# Designing an antibody Fv against a Rhizobiaceae response regulator

Target, a response regulator from Rhizobiaceae: MNLPPEGGGPLSNLSALILEDAFLIAYEAEQALLELGANSVVIFQDLVEAVEAINRSDRFDLAVLDLSLSDGNSIEFAKTIKARGIPFVFTSGYAKPEEVATEFPDVPYLEKPYHFDRLKQVIQDLLKNR

Starting Fv, numbered sequentially along each chain: VH: EVQLQQSGAELVRPGALVKLSCKASGFTFTKSYTHWVKQRPEQGLEWIGWISGRNGQTIYDPRFRGKASITADTSSNTAYLQLSSLTSEDAAVYYCATVGRVNGEFAMYWGQGTTLTVSA VL: DIQMTQSPSSLFASLGGKVTITCKASQDLINIVAWFQHKPGKGPRLLIHYADELRPGIPSRFSGSGSGRDYSFSISNLEPEDIATYYCLQLASRDTFGGGTKLEIK

Predicted structure:
């Protein structure tokens, strides 16, 4: 069964941000978003660079945020993303902390290791709810 | 067939600048990442950074900021590593490695290496 | 920065035998570890990623295992073509390589 050759997928014309310091995970996540039709995907492997991009007014329409990075966590960055109305999902090697459950009750949370088909499903659901 | 062909050995003087190249074939360059790696005897392999063929973004290990500059030319499927202010600590074999998909499968292929010698 | 300690630095083994190489990390790598083979005159070749997932086309006599901070790579039924240097690479943070293990077969 061949799906119709549509112009773009659910992420057509959207720019995505991936904040993930593990290159292999970031690469596979990028591939998943590109398979959903994302117009551009930018990977950041540290928090400072992601913050600088947002402060430069680089436009992002969705984000995949690793909660824990080698230099800290992404909670304050996520608050900025939330305040700008950018939909996002957390990923983490750990169970969801109480602070995240309290501050971000409606944000999906994927525990590592996750299947990249699961990421795609979560992103599609996230965008339908907007 | 995937191939990464690196430029030939370089002999340079301290303080000089060198630009090494890595030409890829068998990958779509705009769907891949090129990593650069330094190898010195007894010190193993050190990751320098990568460049995205999709958007030209680069990321560097902090130890190489100010030393290394990674660029790419999508029209020739070639990534470059520029090293500045060369010292004896820069003498090494430098590898490129391309990450992408071949026939839908994750792949990482490496070039043959470029030997850089720094002498007065 | 994640430190990777690969041991041993060299090995001598017999054809048909088995060898095991280890990598120990300064932090939990959540199984995001790759193993590479490097032969003289060629670029390195990826054998295993995600600690234990063999690349298509790599013989099953190569295997990987481990979790947390401790990872192992084994070659069974050693063949002459296995003479090489082997590296681990962590991909759980910015890329860091082990120091390498040179395998020689007597």

All structures and binding effects here are computer predictions rather than measurements.

## VH R101L

Problem: Would VH R101L be a step backward for this binder?

Solution: No, the prediction is more like standing still. In CDR-H3, Arg101 forms a salt bridge with target Glu28 and a hydrogen bond with Gln31. Leucine gives up both, but still rests against Gln31 and adds packing and a backbone hydrogen bond with target Tyr27, which may compensate. The starting design remains the incumbent, the best so far.

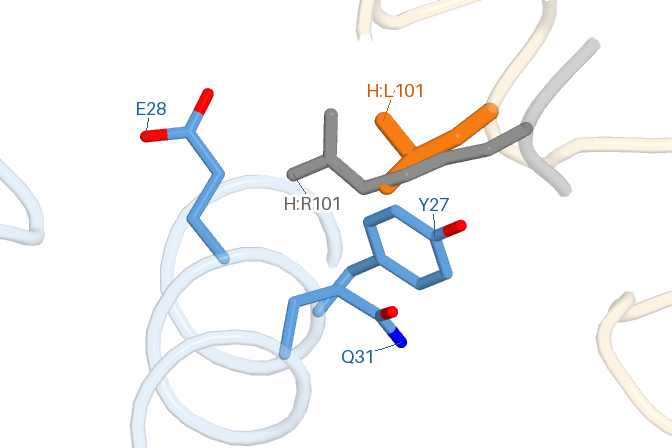
VH R101L beside target Tyr27, Glu28 and Gln31, with the old side chain gray, the new one orange and target residues blue. Here and below, any dashes link polar atoms that lie close in one sampled model; the text follows the consensus of the predictions, so the two can differ.

## VL I30F and I32L

Problem: Do VL I30F and I32L compromise binding?

Solution: They don't; they strengthen predicted binding. In CDR-L1, Ile30 lies against target Lys112, whereas Phe30 meets target Gly93 and Tyr94. Leu32 keeps its predecessor's contact with target Ile25. A flat ring plausibly suits the glycine backbone and neighbouring tyrosine, although neither replacement is tested alone. This candidate becomes the incumbent.

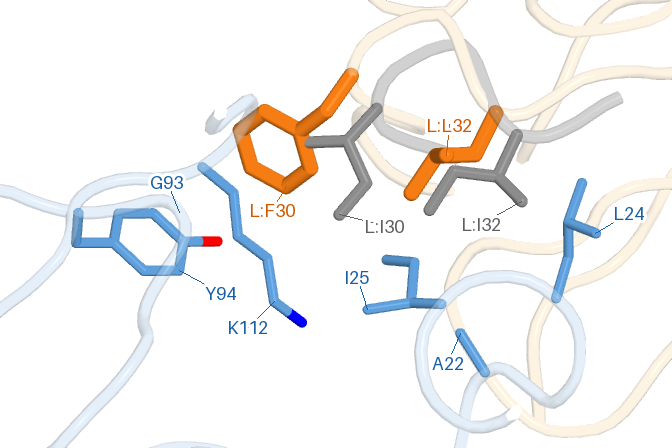
VL I30F and I32L with target Ile25, Gly93, Tyr94 and Lys112.

## VH Y33W and R101F

Problem: What would you expect if VH Y33W and R101F were applied?

Solution: Expect roughly unchanged binding. In CDR-H1, Tyr33 touches target Phe23, Tyr27 and Glu30 and hydrogen-bonds to that glutamate. Tryptophan does the same and also reaches target Ile43. VH Phe101 trades the Glu28 salt bridge for packing against target Tyr27, Gln31 and Phe116, while VH Trp50 loses target Ile43 and Gln45. Gains and losses may cancel, and the incumbent stays.

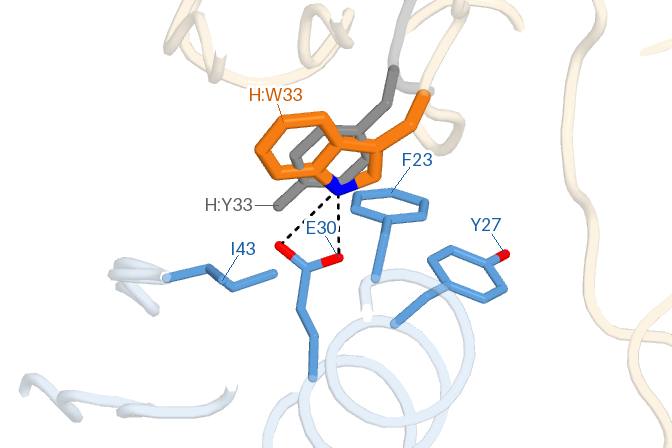
VH Y33W among target Phe23, Tyr27, Glu30 and Ile43.

## VH Y33W and S52N

Problem: With VH Y33W and S52N, would you call the result a stronger or weaker binder?

Solution: Stronger, by prediction. VH Trp33 preserves the tyrosine's contacts and adds target Ala26 and Ile43. In CDR-H2, Ser52 has no steady partner, but Asn52 hydrogen-bonds to target Glu30. The broader ring probably covers the helix better while the longer amide reaches its carboxylate, though their contributions cannot be separated. Both replacements carry forward.

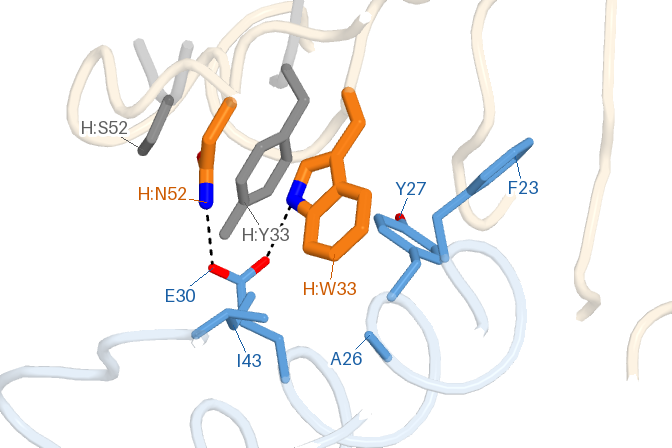
VH Y33W and S52N with target Phe23, Ala26, Tyr27, Glu30 and Ile43.

## VH R54K and VL L89I

Problem: Do VH R54K and VL L89I weaken or strengthen the grip on the target?

Solution: They greatly weaken the modelled grip. In CDR-H2, Arg54 pairs with target Glu30, leans on Leu34 and hydrogen-bonds to the Val41 backbone. Lysine keeps the charge but only grazes target Asn39, suggesting that arginine's reach and branched tip matter. In CDR-L3, Ile89 loses the leucine's faint contact with target Leu24 and may share the blame. Neither is kept.

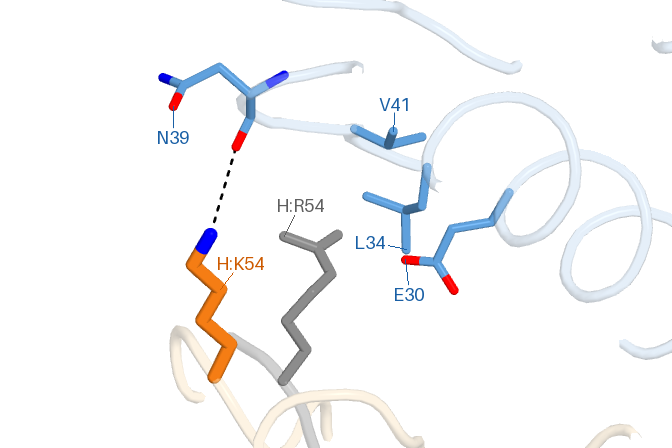
VH R54K near target Glu30, Leu34, Asn39 and Val41.

## VH V99F

Problem: Is the effect of VH V99F on affinity positive, negative or null?

Solution: Negative, as computed. Val99 in CDR-H3 sits against target Tyr27; phenylalanine meets Phe23 and Leu24 instead. VH Trp33, Trp47 and Phe106 lose their respective contacts with target Ala26, Phe23 and Glu28, so the larger ring may crowd its neighbours. The incumbent keeps valine.

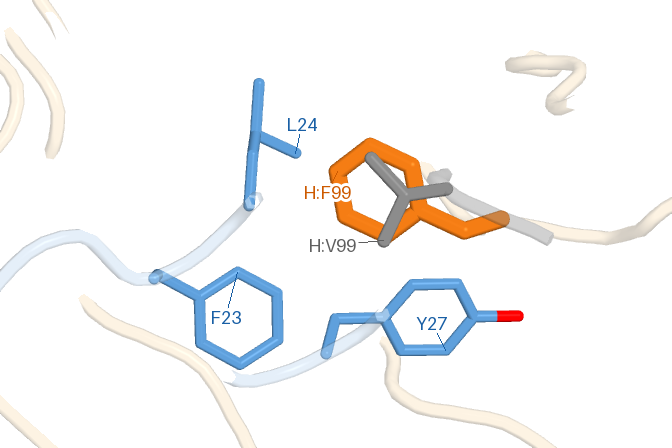
VH V99F beside target Phe23, Leu24 and Tyr27.

## VL E53H

Problem: Would VL E53H be a step backward?

Solution: Yes, predicted binding worsens. Glu53 in CDR-L2 hydrogen-bonds to target His115, while the replacement finds no lasting contact. A carboxylate may suit that partner better than a second histidine ring. VH Trp50 and Phe106 also lose packing with target Phe23 and Tyr27, respectively. Glutamate stays.

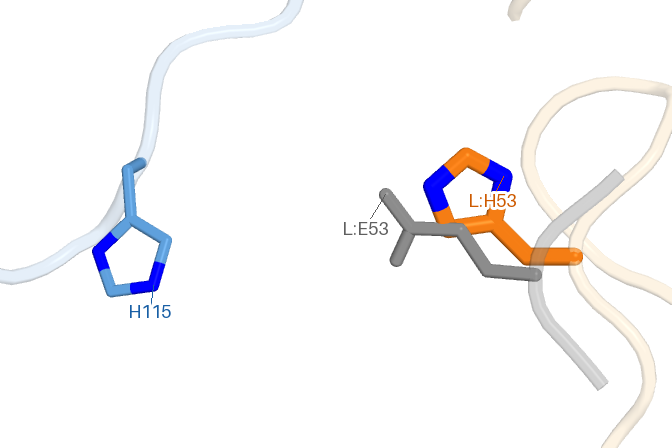
VL E53H and target His115.

## VH R101F and VL L91Y

Problem: Do VH R101F and VL L91Y compromise binding?

Solution: Yes, modelled binding is compromised. VH Phe101 lies against target Tyr27, Glu28, Gln31 and Phe116, but lacks the arginine's salt bridge to Glu28 and backbone hydrogen bond to Tyr27. In CDR-L3, Tyr91 touches target Leu24 just as leucine does. The lost polar contacts are a possible cause, but this pair alone cannot establish it. The incumbent stands.

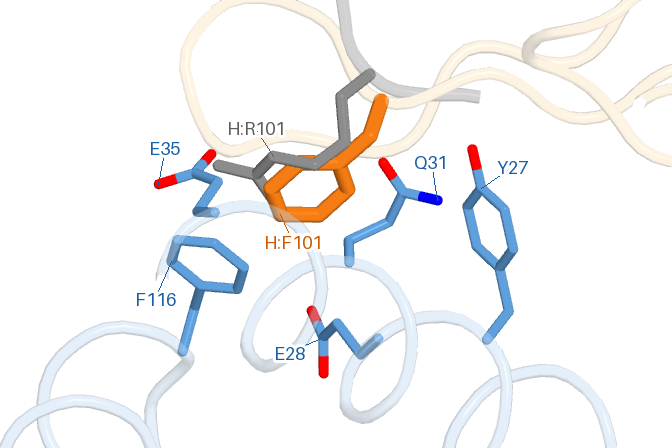
VH R101F among target Tyr27, Glu28, Gln31 and Phe116.

## VH W33H and R101M

Problem: What would you expect from VH W33H and R101M?

Solution: Expect about the same binding. VH His33 retains the hydrogen bond to target Glu30 and packing with Tyr27, but leaves Phe23, Ala26 and Ile43. VH Met101 loses the Glu28 salt bridge, yet keeps the backbone hydrogen bond and rests on target Tyr27, Gln31 and Phe116. Its flexible chain may offset the losses, as may VH Trp50 picking up target Ile43. Neither replacement is adopted.

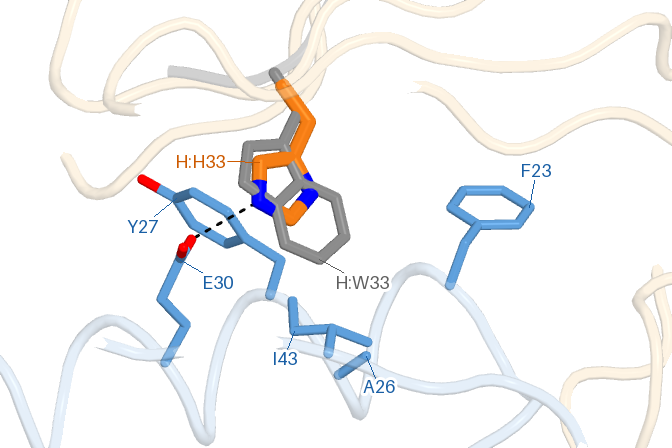
VH W33H with target Phe23, Ala26, Tyr27, Glu30 and Ile43.

## VH Q57R and VL F30L

Problem: Would VH Q57R with VL F30L make a stronger or weaker binder?

Solution: Much weaker, by prediction. In CDR-H2, Arg57 preserves the glutamine's hydrogen bond to the target Ile43 backbone, adding contact with Val42 and a salt bridge with Glu49. VL Leu30 still touches target Gly93 and Tyr94. These local contacts do not explain the drop, though losses at VH Lys31, Trp33 and Trp47 may contribute. The incumbent is unchanged.

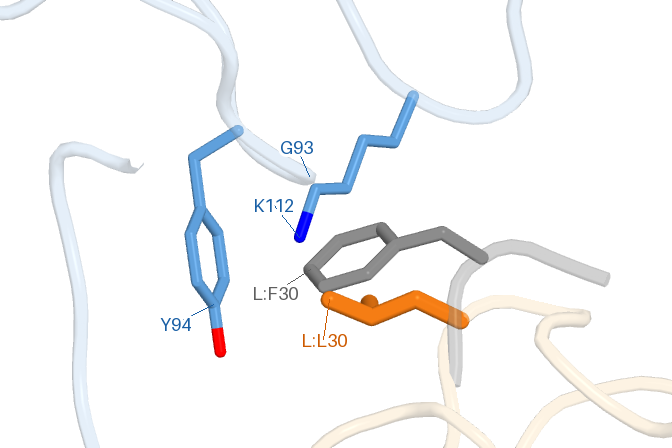
VL F30L near target Gly93, Tyr94 and Lys112.

## VL R94L

Problem: Is the effect of VL R94L on affinity positive, negative or null?

Solution: Strongly negative, as computed. Arg94 in CDR-L3 hydrogen-bonds to target Ser70 and the Gln45 backbone, and pairs backbone to backbone with Asp21. Leucine still touches Asp21 and Ser70 but makes none of those bonds. This polar patch seems poorly served by a purely hydrophobic side chain. Arginine stays.

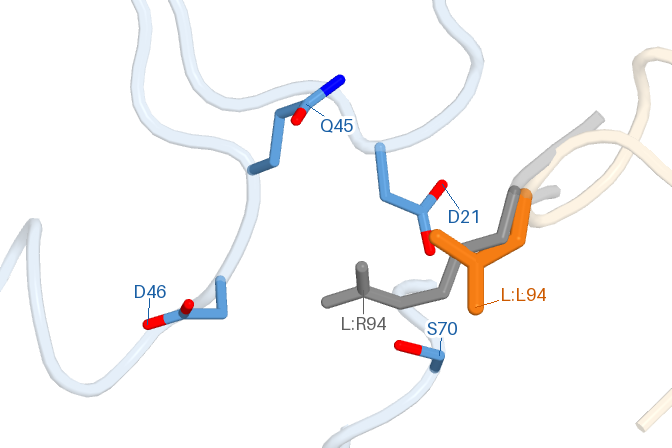
VL R94L with target Asp21, Gln45, Asp46 and Ser70.

## VH R101T

Problem: Would VH R101T set this binder back?

Solution: Yes, predicted binding worsens. Threonine keeps the backbone hydrogen bond to target Tyr27 and bonds to it through its side chain too. However, arginine's salt bridge with target Glu28 and packing against Gln31 and Phe116 disappear. Since leucine is tolerated without a charge, short reach is the likelier problem. The candidate is set aside.

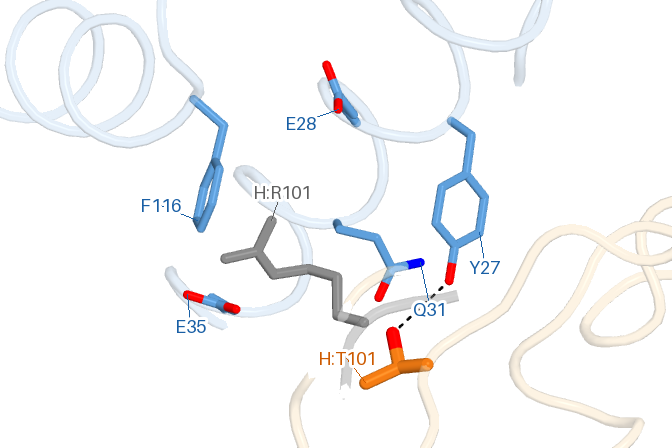
VH R101T beside target Tyr27, Glu28, Gln31 and Phe116.

## VL F30Y and E53N

Problem: Do VL F30Y and E53N compromise binding?

Solution: Yes, modelled binding is severely compromised. VL Tyr30 retains the phenylalanine's contacts with target Gly93 and Tyr94, while VL Asn53 loses the hydrogen bond to target His115. That echoes VL E53H, but the added tyrosine hydroxyl could also carry a cost. Neither replacement is kept.

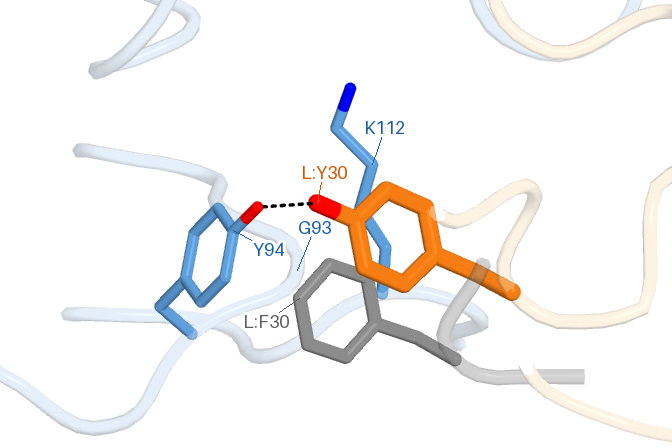
VL F30Y with target Gly93, Tyr94 and Lys112.

## VL L91Y

Problem: What would you expect if VL L91Y were applied alone?

Solution: Expect stronger binding, probably. Both side chains touch target Leu24, so the benefit may be indirect. VL Asp95 and VH Asn55 gain hydrogen bonds to the target backbone at Leu24 and Val41, respectively, and VH Trp50 regains target Ile43, although VL Glu53 lets go of target His115. This candidate becomes the incumbent. The contrast suggests that VH R101F is the liability when the two are combined.

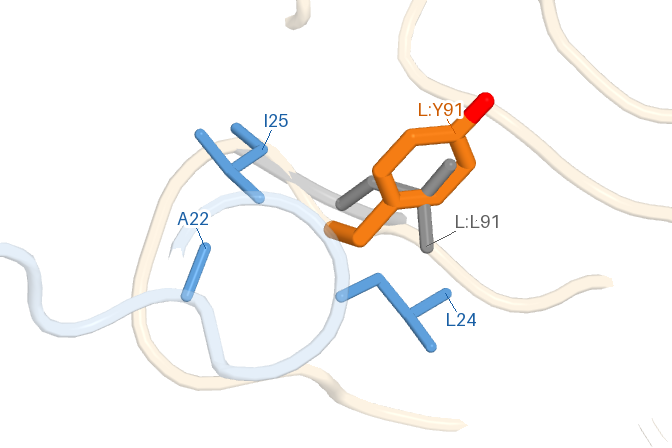
VL L91Y near target Ala22, Leu24 and Ile25.

## VL Y91F and D95P

Problem: With VL Y91F and D95P, is the binder stronger or weaker?

Solution: Far weaker, by prediction. VL Phe91 keeps target Leu24 and adds Phe23. In CDR-L3, Asp95 touches target Ala22 and Phe23 and hydrogen-bonds to the backbone of Phe23 and Leu24; proline retains only the Phe23 packing. Aspartate suits the free backbone amides at the start of a helix, so its removal is a likely cause, though losing the tyrosine hydroxyl may also matter. The incumbent stays.

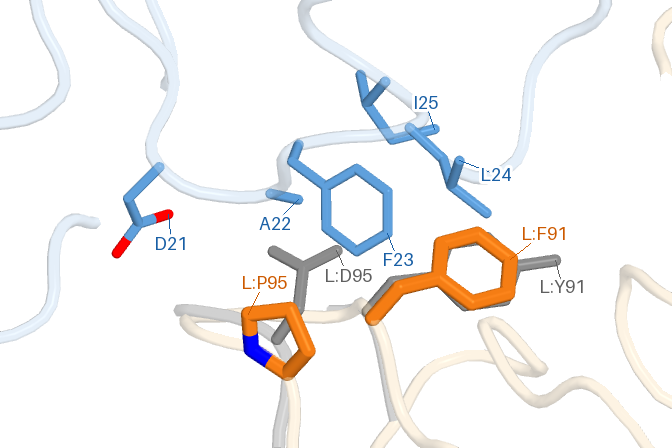
VL D95P and Y91F with target Ala22, Phe23 and Leu24.

## VH R54E

Problem: Does VH R54E weaken or strengthen the grip on the target?

Solution: It sharply weakens the predicted grip. In this incumbent, VH Arg54 rests on target Leu34, whereas glutamate finds no stable partner. VH Asn52 also loses its hydrogen bond to target Glu30. Repulsion from Glu30 may compound the lost packing. The replacement is dropped.

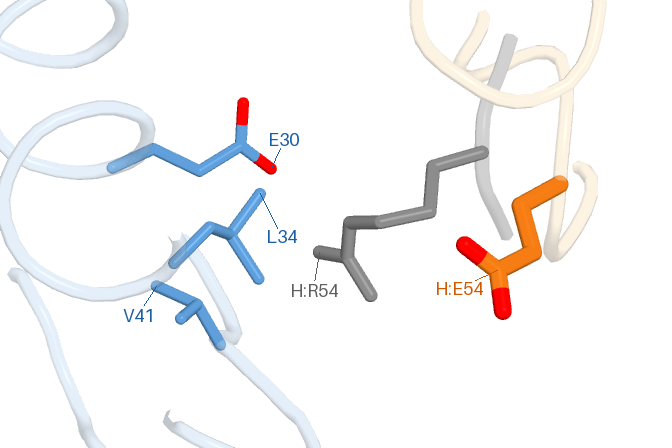
VH R54E beside target Glu30, Leu34 and Val41.

## What this target wants from a binder

The best design carries VH Y33W and S52N with VL I30F, I32L and L91Y. It is predicted to bind far better than the start, with a confidently modelled interface.

Final sequence: VH: EVQLQQSGAELVRPGALVKLSCKASGFTFTKSWTHWVKQRPEQGLEWIGWINGRNGQTIYDPRFRGKASITADTSSNTAYLQLSSLTSEDAAVYYCATVGRVNGEFAMYWGQGTTLTVSA VL: DIQMTQSPSSLFASLGGKVTITCKASQDLFNLVAWFQHKPGKGPRLLIHYADELRPGIPSRFSGSGSGRDYSFSISNLEPEDIATYYCLQYASRDTFGGGTKLEIK

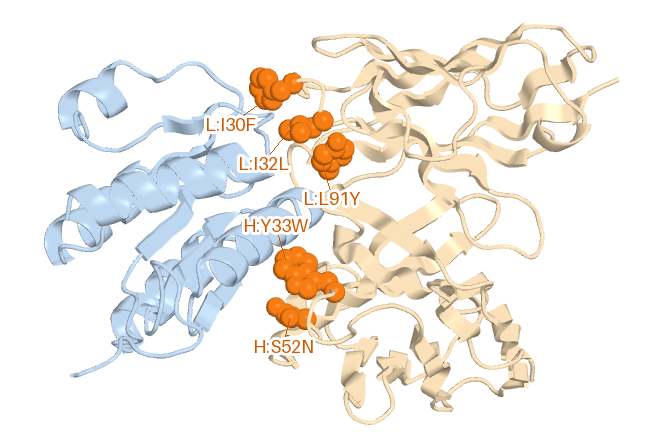
The final complex, with the target pale blue, the binder pale orange and side chains that differ from the start as orange spheres.

The predictions favor aromatic cover for the target helix around Phe23, Leu24 and Tyr27, supplied by VH Trp33, Trp50 and Phe106 and VL Tyr91, with a small valine at VH 99. Nearby, they favor VL Phe30 and Leu32 together, against target Gly93, Tyr94 and Ile25.

They also favor specific polar partners: hydrogen-bond donors at VH 33 and 52 for target Glu30, arginine at VH 54 near target Leu34, arginine at VL 94 for target Asp21 and Ser70, and aspartate at VL 95 for the start of the helix. VH 101 appears to need reach and flexibility more than charge: arginine serves, leucine is comparable, and so is methionine alongside VH His33.

The predictions argue against phenylalanine at VH 99, threonine at VH 101, glutamate at VH 54, histidine at VL 53 and leucine at VL 94. They also disfavor pairing VH Phe101 with VL Tyr91. Even conservative replacements such as VH R54K and VL F30Y warrant caution, though the evidence against each comes only from a paired change.